Scientist: The target is the hybrid sensory histidine kinase BarA from Bythopirellula, possibly just one domain of it. Its sequence is: MQVSQTLQPIYSVFGDNPNLAELVEIFVSELPQRVETLQSHAEVEDWESLSRVAHQLNGNASSYGFPQLSTLAARIEYACRGENSSDEILRSLDNFVEQCELVRAGAAA

The binder is an antibody Fv that starts as: VH: EVQLQQSGAELVKPGASVKLSCTASGFTDTRVYDHWVKQRPEQGLEWIGRIHFNFGETRYDPKFQGKATITADTSSNSAYLQVSSLTSEDTAVYYCARQRFFKSRLEYWGQGTSVTVSS VL: DIQMTQTTSSLSASLGDRVTISCRASQDISNRLNWYQQKPDGTVKLLIYYADDLESGVPSRFSGSGSGTDYSLTISNLEQEDVATYFCQQSLWLKVTFGGGTKLEIK

This is the structural model for those sequences.
């Protein structure tokens, strides 16, 4: 079930960890460019490259405490490998991008 | 060559609903979002929401939740905006605009549909 | 949410002038900024995307500039057909946010 009205910010589960704060900030600051890279590969239907970038994002999102992004990145990766239609791959990408909009560095108030 | 053609002007009574259409021609790629934008007289542009053309998934500005409903019909290459429980605040020109998934910009615009709500 | 501000709502200039229209974002949008032209008859078209890339078919007298939170649209050699309202729009994320618009008139 998808809730299209969930607009609450997503913070890292490590948001209060001073040892990771800078790395989380870097990850969050780079996220727009990583999304654009995914979209660029999808535009030319380069599913192999799309899967590789999604795999990297799965690991990085997990490492920096964004399990929601990690789960969605994994769905992109597996959609590319499972010989799904391009529409299904694009749907998984769109879901990932929607969640990225909500990501914030720092800690929840 | 590429066009978004919107339905004609509407004069409607308060409390009614209106359904506006936007039909694309000259497009071969349906990997798009179709957006709806409201402009009240002498006002700026307000984003209402958008629809994933192929999947039917929608996203709305919170201001229009429950007020606007966006749908699409892939067989007719059309998107629709329904505005319910009309009041004078709904008097506006409504635009559709089309964005390709991978291009973060509204490349194509319909001509606008004027909706006038009066008793 | 990202707020887009065009502090000048109306601007008057002469034919041949150079005109600059400003737009400010409430946070860094890293050049993810588009400009649209709305003619008096209501026709809307895209002029500039990614802050400074000119859309196909748009005259070269239009240009965009800026970075971070501050962006500008410049029209050189103003012509009568440039009478319009100009809107900026952030393109960083899926939600679309417009500036309030700047109406340009020729005196």
């Amino acid at each position: 079930m998808q809730v299209s009205q969930t607009l609450q910010p997503i913070y890292s589960v490590f948001g209060d960890n001073p040892n990771l704060a800078e790395l989380v900030e870097i990850f969050v600051s780079e996220l727009p460019q990583r999304v654009e890279t995914l979209q660029s590969h999808a535009e030319v239907e380069d599913w192999e490259s799309l899967s590789r970038v999604a795999h990297q994002l799965n690991g990085n999102a997990s490492s920096y405490g964004f399990p929601q992004l990690s789960t969605l990145a994994a769905r992109i990766e597996y959609a590319c490998r499972g010989e799904n239609s391009s529409d299904e791959i694009l749907r998984s990408l769109d879901n990932f991008v929607e969640q990225c909009e909500l990501v914030r560095a720092g800690a929840a108030a | 060559e590429v066009q978004l053609q919107q339905s004609g002007a509407e004069l409607v009574k308060p409390g009614a609903s209106v359904k506006l259409s936007c039909t694309a021609s000259g497009f071969t790629d349906t990997r798009v979002y179709d957006h709806w934008v409201k402009q009240r007289p002498e006002q700026g542009l307000e984003w209402i929401g958008r629809i994933h053309f192929n999947f039917g998934e929608t996203r709305y500005d919170p201001k229009f939740q429950g007020k606007a409903t966006i749908t699409a019909d892939t067989s007719s290459n059309s998107a629709y905006l329904q505005v319910s429980s009309l009041t004078s605040e709904d008097t506006a020109v409504y635009y559709c605009a089309r964005q390709r998934f991978f291009k973060s910009r509204l490349e194509y615009w319909g001509q606008g549909t004027s909706v006038t709500v009066s008793s | 949410d990202i707020q887009m501000t065009q502090t000048t709502s109306s601007l008057s200039a002469s034919l041949g002038d150079r005109v600059t229209i400003s737009c400010r974002a409430s946070q860094d949008i890293s050049n993810r900024l588009n400009w649209y032209q709305q003619k008096p008859d209501g026709t809307v078209k895209l002029l500039i995307y990614y802050a400074d890339d000119l859309e196909s078919g748009v005259p070269s007298r239009f240009s965009g500039s800026g970075s971070g939170t501050d962006y500008s649209l410049t029209i050189s050699n103003l012509e009568q057909e440039d009478v319009a309202t100009y809107f900026c729009q952030q393109s960083l994320w899926l939600k679309v946010t417009f500036g309030g618009g700047t109406k340009l008139e020729i005196k």

Where does it sit?

Colleague: On a mostly helical surface where acidic side chains lie among hydrophobic ones. All structures and binding effects here come from computation, not measurement. Numbering is sequential along each chain, without an antibody scheme.

Scientist: Light-chain K95, in CDR-L3, hydrogen-bonds through its backbone to target E101. What does K95→P do to binding?

Colleague: It strengthens predicted binding, and this variant becomes the running best. The proline rests against target L7 and the pose shifts. Heavy-chain R50 gains a salt bridge to target E101, and heavy-chain T58 gains hydrogen bonds to target V3, while heavy-chain R31 loses its salt bridge to target E45. Proline may stiffen the loop while offering a nonpolar surface, though the benefit could lie in the wider rearrangement.

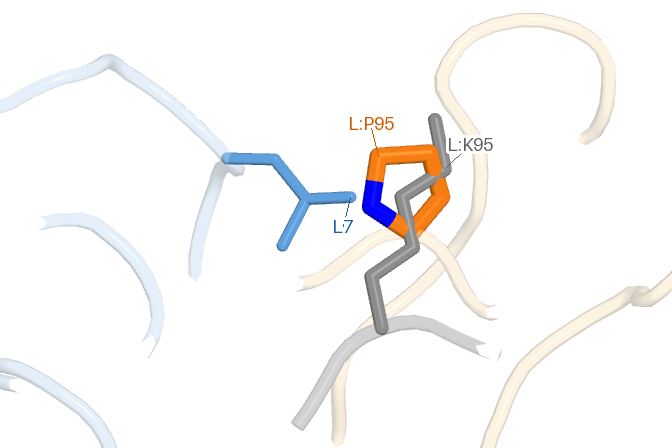
Light-chain K95→P beside target L7, with the old binder laid onto the new pose, the old side chain gray, the new one orange and the target blue. These views use one predicted model apiece and draw its polar contacts as dashes; the description keeps to bonds found in a majority of the models.

Scientist: Heavy-chain F55, in CDR-H2, lies against target L90 and R91. Is F55→L better, worse or a tie?

Colleague: Far worse, by prediction. Leucine keeps R91 but loses L90, and heavy-chain F101 comes away from target L93. The broad aromatic ring probably covers this patch in a way leucine cannot.

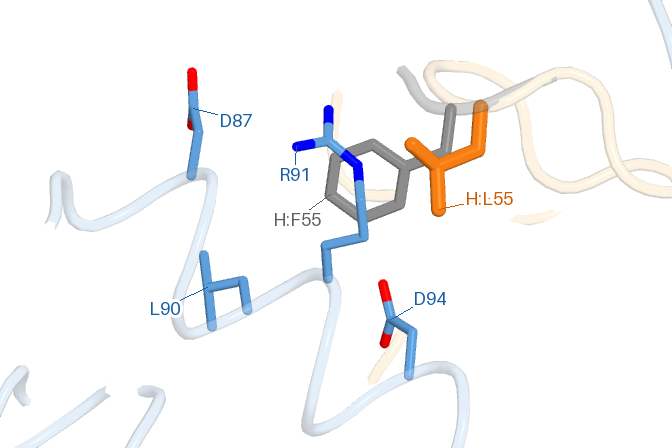
Heavy-chain F55→L with target D87, L90, R91 and D94.

Scientist: Light-chain R32, in CDR-L1, forms a salt bridge with target E36. Does R32→V give a stronger binder, a weaker one or no change?

Colleague: A much weaker predicted binder. Valine makes no steady contact, and heavy-chain F55 and F101 lose some packing, although heavy-chain H52 gains a hydrogen bond to target D94. A long, positive side chain seems to help anchor this acidic edge.

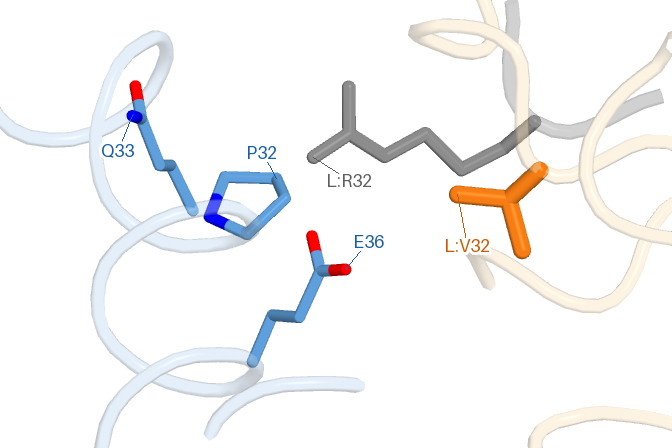
Light-chain R32→V with target P32, Q33 and E36.

Scientist: Heavy-chain R50, in CDR-H2, pairs its charge with target E98 and E101. Is R50→V predicted to bind more strongly?

Colleague: No, it is predicted to bind far more weakly, and it settles into no reliable pose. Valine cannot form salt bridges, but that need not be the cause; its branched, nonpolar shape may simply suit this position poorly.

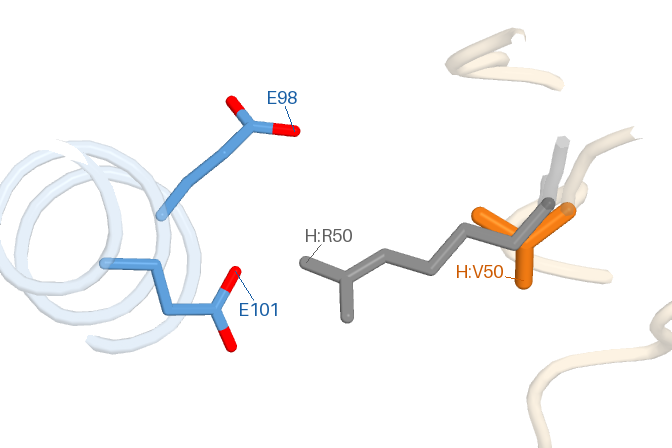
Heavy-chain R50→V with target E98 and E101.

Scientist: Heavy-chain Y33, in CDR-H1, hydrogen-bonds to target D94. If we swap in Y33→E, does the binder hold on any differently?

Colleague: Yes, it loses much of its predicted hold, and its placement becomes uncertain. A likely reason is that a hydrogen-bond donor gives way to a negative charge facing target D94 and E98.

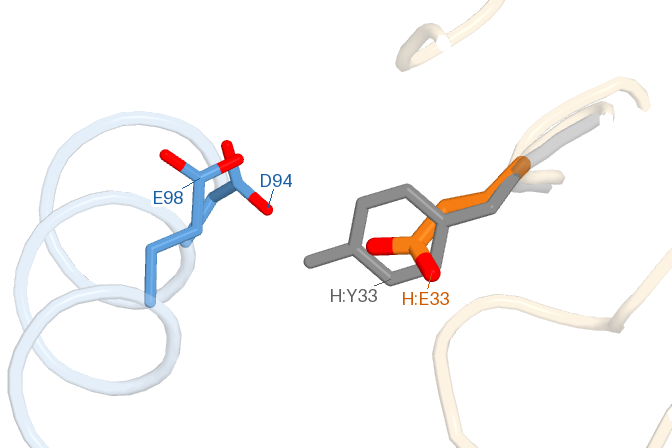
Heavy-chain Y33→E with target D94 and E98.

Scientist: Heavy-chain G56, in CDR-H2, shares a backbone hydrogen bond with target V3. What does G56→I do?

Colleague: Nothing notable; predicted binding holds steady. Isoleucine touches target Q2 and the backbone bond goes, perhaps an even trade. The running best keeps glycine.

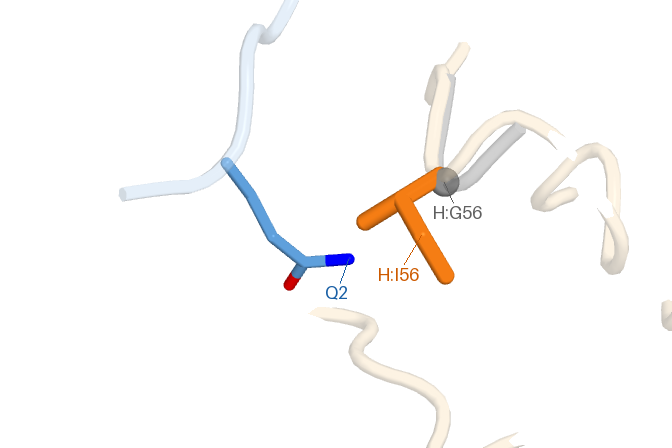
Heavy-chain G56→I with target Q2.

Scientist: Back to heavy-chain F55 and its packing against target L90 and R91. Would you tag F55→I better, worse or a tie?

Colleague: Worse, by a large computed margin. Isoleucine meets target D94 instead, and heavy-chain E57 loses its salt bridge to target R91. New contacts from heavy-chain Y33 and light-chain W93 do not make up the difference. Hydrophobicity alone appears insufficient here without the ring's reach and flatness.

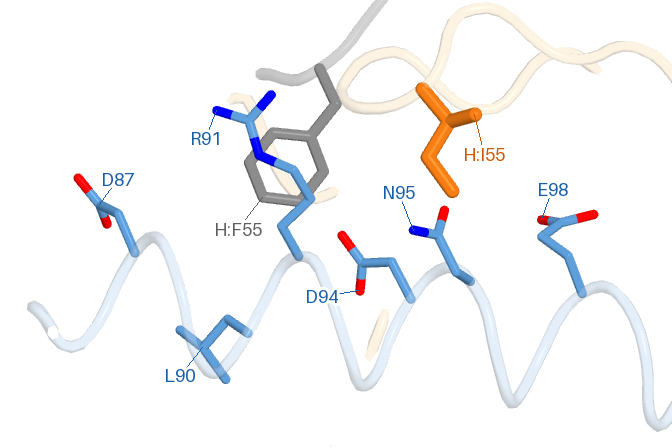
Heavy-chain F55→I with target D87, L90, R91, D94, N95 and E98.

Scientist: Heavy-chain F102, in CDR-H3, nestles among target Q39, A42, E43 and L90. Where does F102→W belong: stronger, weaker or unchanged?

Colleague: Much weaker, in the prediction. Tryptophan keeps Q39 and E43, even hydrogen-bonding to the latter, but loses A42 and L90. The larger ring probably cannot seat against the nonpolar part of this patch, and an added hydrogen bond is no guarantee of improvement.

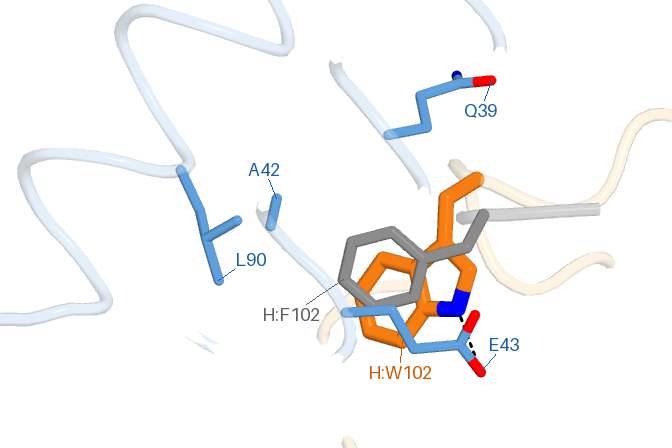
Heavy-chain F102→W with target Q39, A42, E43 and L90.

Scientist: Light-chain L94, in CDR-L3, touches target L7 and E101, while its backbone bonds to target E101 and R104. Is L94→Y expected to bind more strongly?

Colleague: No, it is expected to bind far more weakly. No dependable pose emerges, so there are no new contacts to read. Tyrosine's rigid bulk might crowd a spot where the backbones must approach closely.

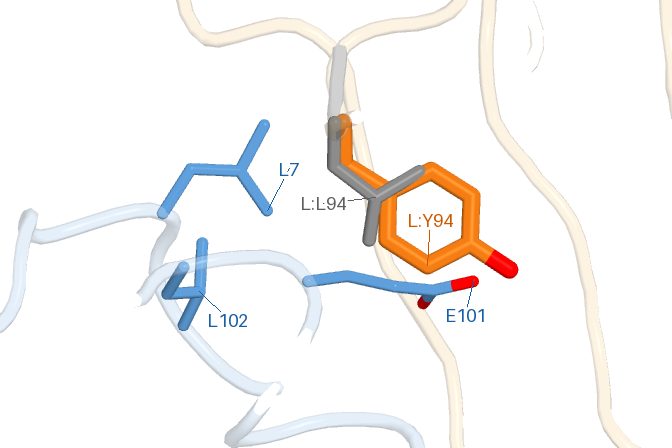
Light-chain L94→Y laid onto the earlier design's pose, with target L7, E101 and L102.

Scientist: Heavy-chain I51, in CDR-H2, only grazes target Q2. Does I51→Y change the binder's hold?

Colleague: Yes, the modelled hold loosens. Tyrosine finds no lasting target contact, and heavy-chain T58 loses its hydrogen bonds to target V3 and Q5. The effect looks indirect, perhaps from a large ring disturbing the loop.

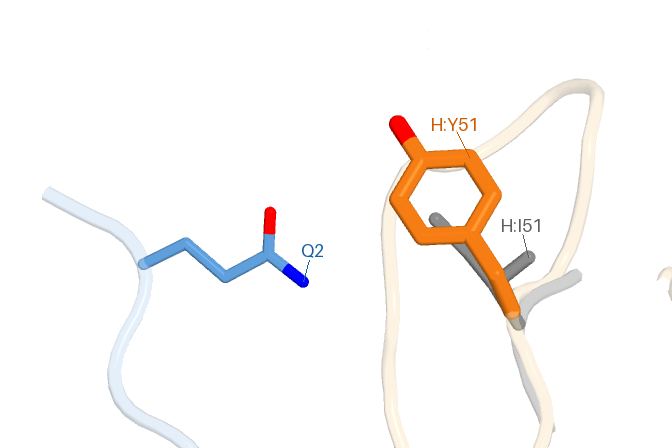
Heavy-chain I51→Y with target Q2.

Scientist: Heavy-chain R59, in CDR-H2, lies along target Q5, L7 and E98, with a hydrogen bond to Q5 and a salt bridge to E98. What does R59→K do to binding?

Colleague: Predicted binding stays about the same, so arginine remains. Lysine preserves the hydrogen bond, the salt bridge and the packing against L7 and E98. Either long, positively tipped side chain seems able to do this job.

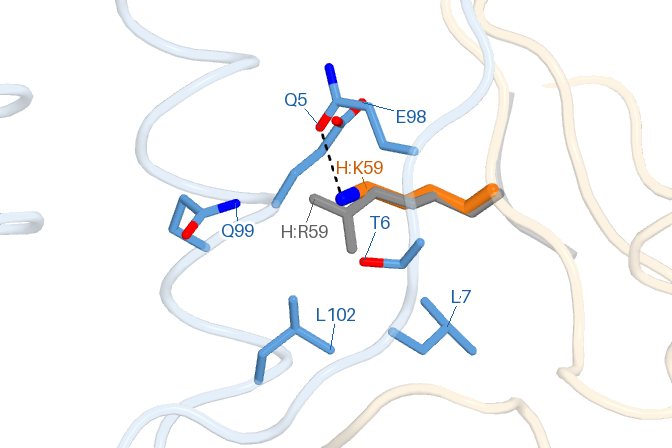
Heavy-chain R59→K with target Q5, T6, L7, E98, Q99 and L102.

Scientist: Heavy-chain R50 still has its salt bridges to target E98 and E101. Better, worse or a tie for R50→S?

Colleague: A predicted tie, and the running best is unchanged. Serine has no steady target contact, but heavy-chain R59 picks up target E101 while leaving target Q5 and L7, and heavy-chain F101 gains target L90. That may compensate. So lost charge alone cannot explain valine's result; a small polar residue appears tolerable where a branched nonpolar one is not.

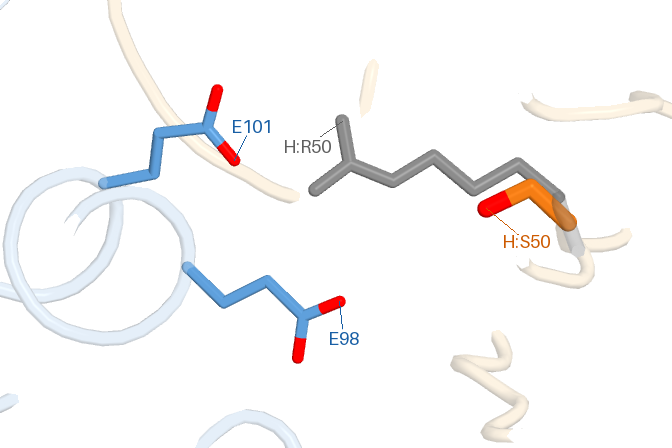
Heavy-chain R50→S with target E98 and E101.

Scientist: Heavy-chain F55→R replaces the ring resting on target L90 and R91. Stronger binder, weaker binder or no change?

Colleague: A far weaker binder, as computed, with no convincing placement on the target. Arginine removes the aromatic surface and may be repelled by target R91. Even on an acidic surface, positive charge need not suit every neighborhood.

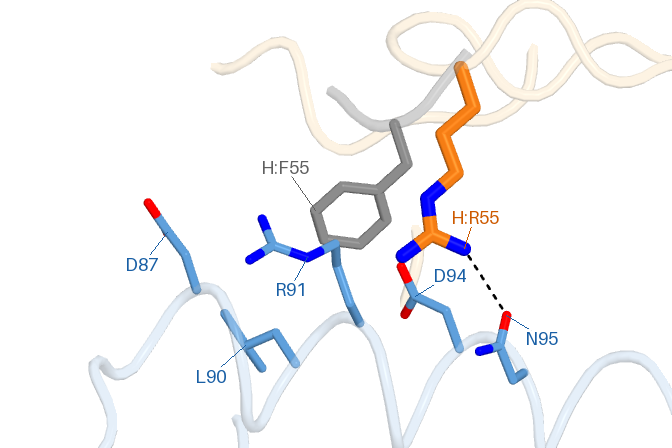
Heavy-chain F55→R with target D87, L90, R91, D94 and N95.

Scientist: Consider light-chain L94 again, packed against target L7 and E101 and backbone-bonded to E101 and R104. Is L94→Q predicted to bind more strongly?

Colleague: No, the prediction is weaker binding. Glutamine retains the L7 and R104 contacts and hydrogen-bonds to E101, but loses the packing and backbone pairing with that glutamate. Heavy-chain F55 also leaves target L90. A polar tip seems a poor substitute for leucine's nonpolar fit.

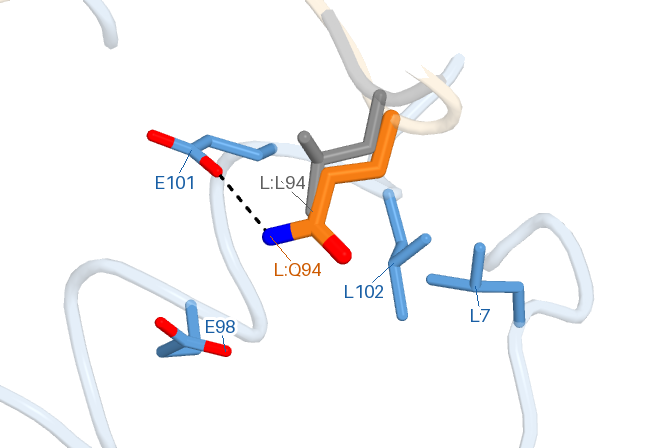
Light-chain L94→Q with target L7, E98, E101 and L102.

Scientist: From those same leucine contacts, does light-chain L94→M hold the target any differently?

Colleague: Not really; the modelled hold is comparable, and leucine stays. Methionine keeps those contacts and also reaches target E98 and L102. The position seems to accept a flexible, nonpolar chain, though the added contacts bring no clear gain.

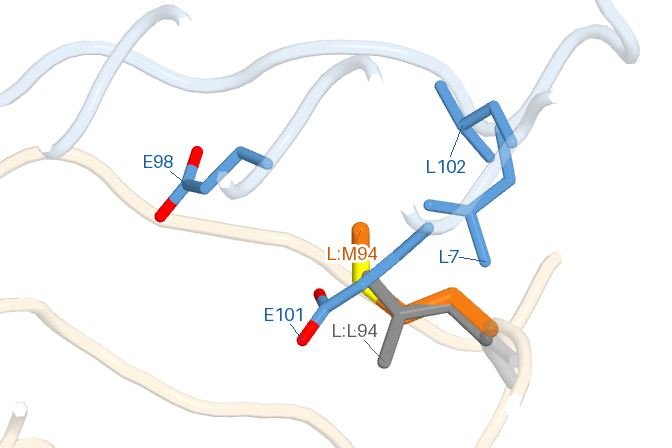
Light-chain L94→M with target L7, E98, E101 and L102.

Scientist: Heavy-chain I51 has just that glancing contact with target Q2. What does I51→T do to binding?

Colleague: It strengthens predicted binding, and joins light-chain K95→P in the running best. Threonine has no steady target contact, heavy-chain E57 loses its salt bridge to target R91, and heavy-chain T58 loses its bonds to target V3. The contacts do not explain the gain. Since tyrosine also costs the V3 bonds, their loss alone is unlikely to explain that variant's decline.

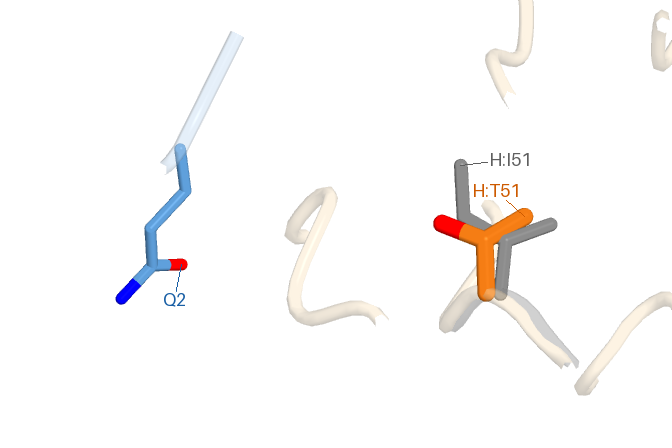
Heavy-chain I51→T with target Q2.

Scientist: In this running best, heavy-chain F55 covers target L90, R91 and D94. Is F55→L here better, worse or a tie?

Colleague: Worse, by prediction, so phenylalanine stays. Leucine retains R91 and D94 but again misses L90. The same loss in both backgrounds supports the idea that reaching L90 is part of the ring's value.

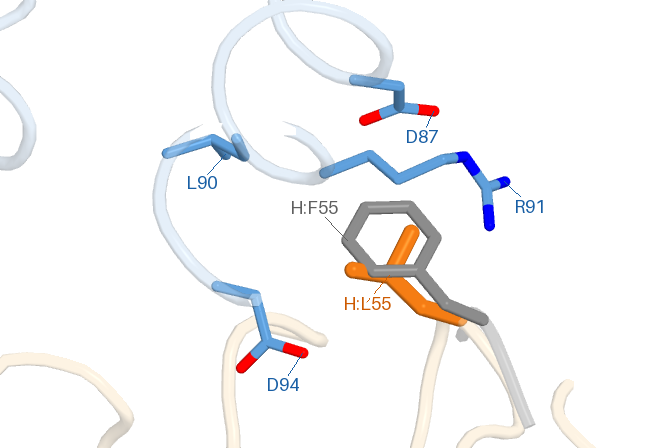
Heavy-chain F55→L with target D87, L90, R91 and D94.

Scientist: Heavy-chain H52, in CDR-H2, leans on target D94. How does H52→D sort: stronger, weaker or unchanged?

Colleague: Weaker in the prediction, so it is not kept. Aspartate puts a negative charge near target D94, and heavy-chain F55 loses contact with that residue. Heavy-chain G56 and T58 regain backbone bonds to the target's N-terminal stretch, but repulsion probably outweighs them.

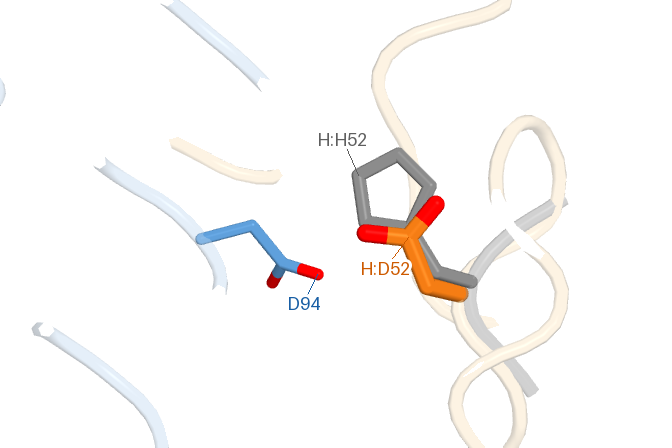
Heavy-chain H52→D with target D94.

Scientist: Which design comes out best overall?

Colleague: The one carrying light-chain K95→P/heavy-chain I51→T. It is predicted to be far better than the start, with moderate confidence in its modelled interface. Its sequence is: VH: EVQLQQSGAELVKPGASVKLSCTASGFTDTRVYDHWVKQRPEQGLEWIGRTHFNFGETRYDPKFQGKATITADTSSNSAYLQVSSLTSEDTAVYYCARQRFFKSRLEYWGQGTSVTVSS VL: DIQMTQTTSSLSASLGDRVTISCRASQDISNRLNWYQQKPDGTVKLLIYYADDLESGVPSRFSGSGSGTDYSLTISNLEQEDVATYFCQQSLWLPVTFGGGTKLEIK

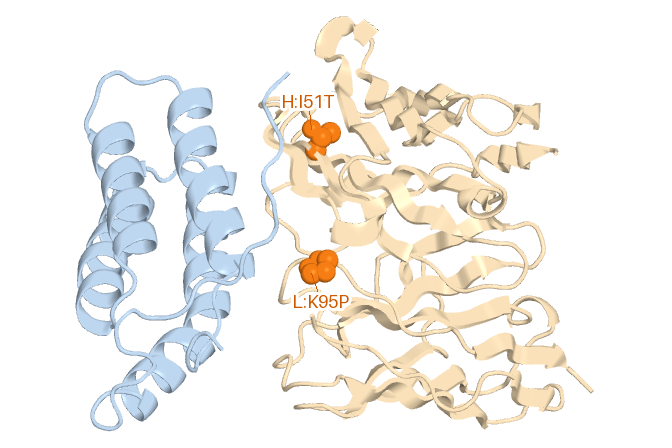
The whole final complex, with the target pale blue, the binder pale orange, and light-chain P95 and heavy-chain T51 as orange spheres.

Scientist: So what does this target want from a binder?

Colleague: The predictions favor phenylalanine at heavy-chain 55 and 102, both reaching target L90, with heavy-chain Y33 and H52 facing target D94. They favor long, positive side chains at light-chain 32, opposite target E36, and at heavy-chain 59, where arginine or lysine meets target E98. Heavy-chain R50 also pairs with glutamates, though serine does about as well. Near target L7, they favor proline at light-chain 95 and leucine or methionine at light-chain 94. Threonine is preferred at heavy-chain 51, apparently for indirect reasons.

They argue against acidic residues facing target D94, aliphatic or positive replacements for heavy-chain F55, valine at heavy-chain 50 or light-chain 32, and glutamine at light-chain 94. They also disfavor bulkier aromatic side chains at heavy-chain 51, heavy-chain 102 and light-chain 94, where fit seems to matter more than added surface.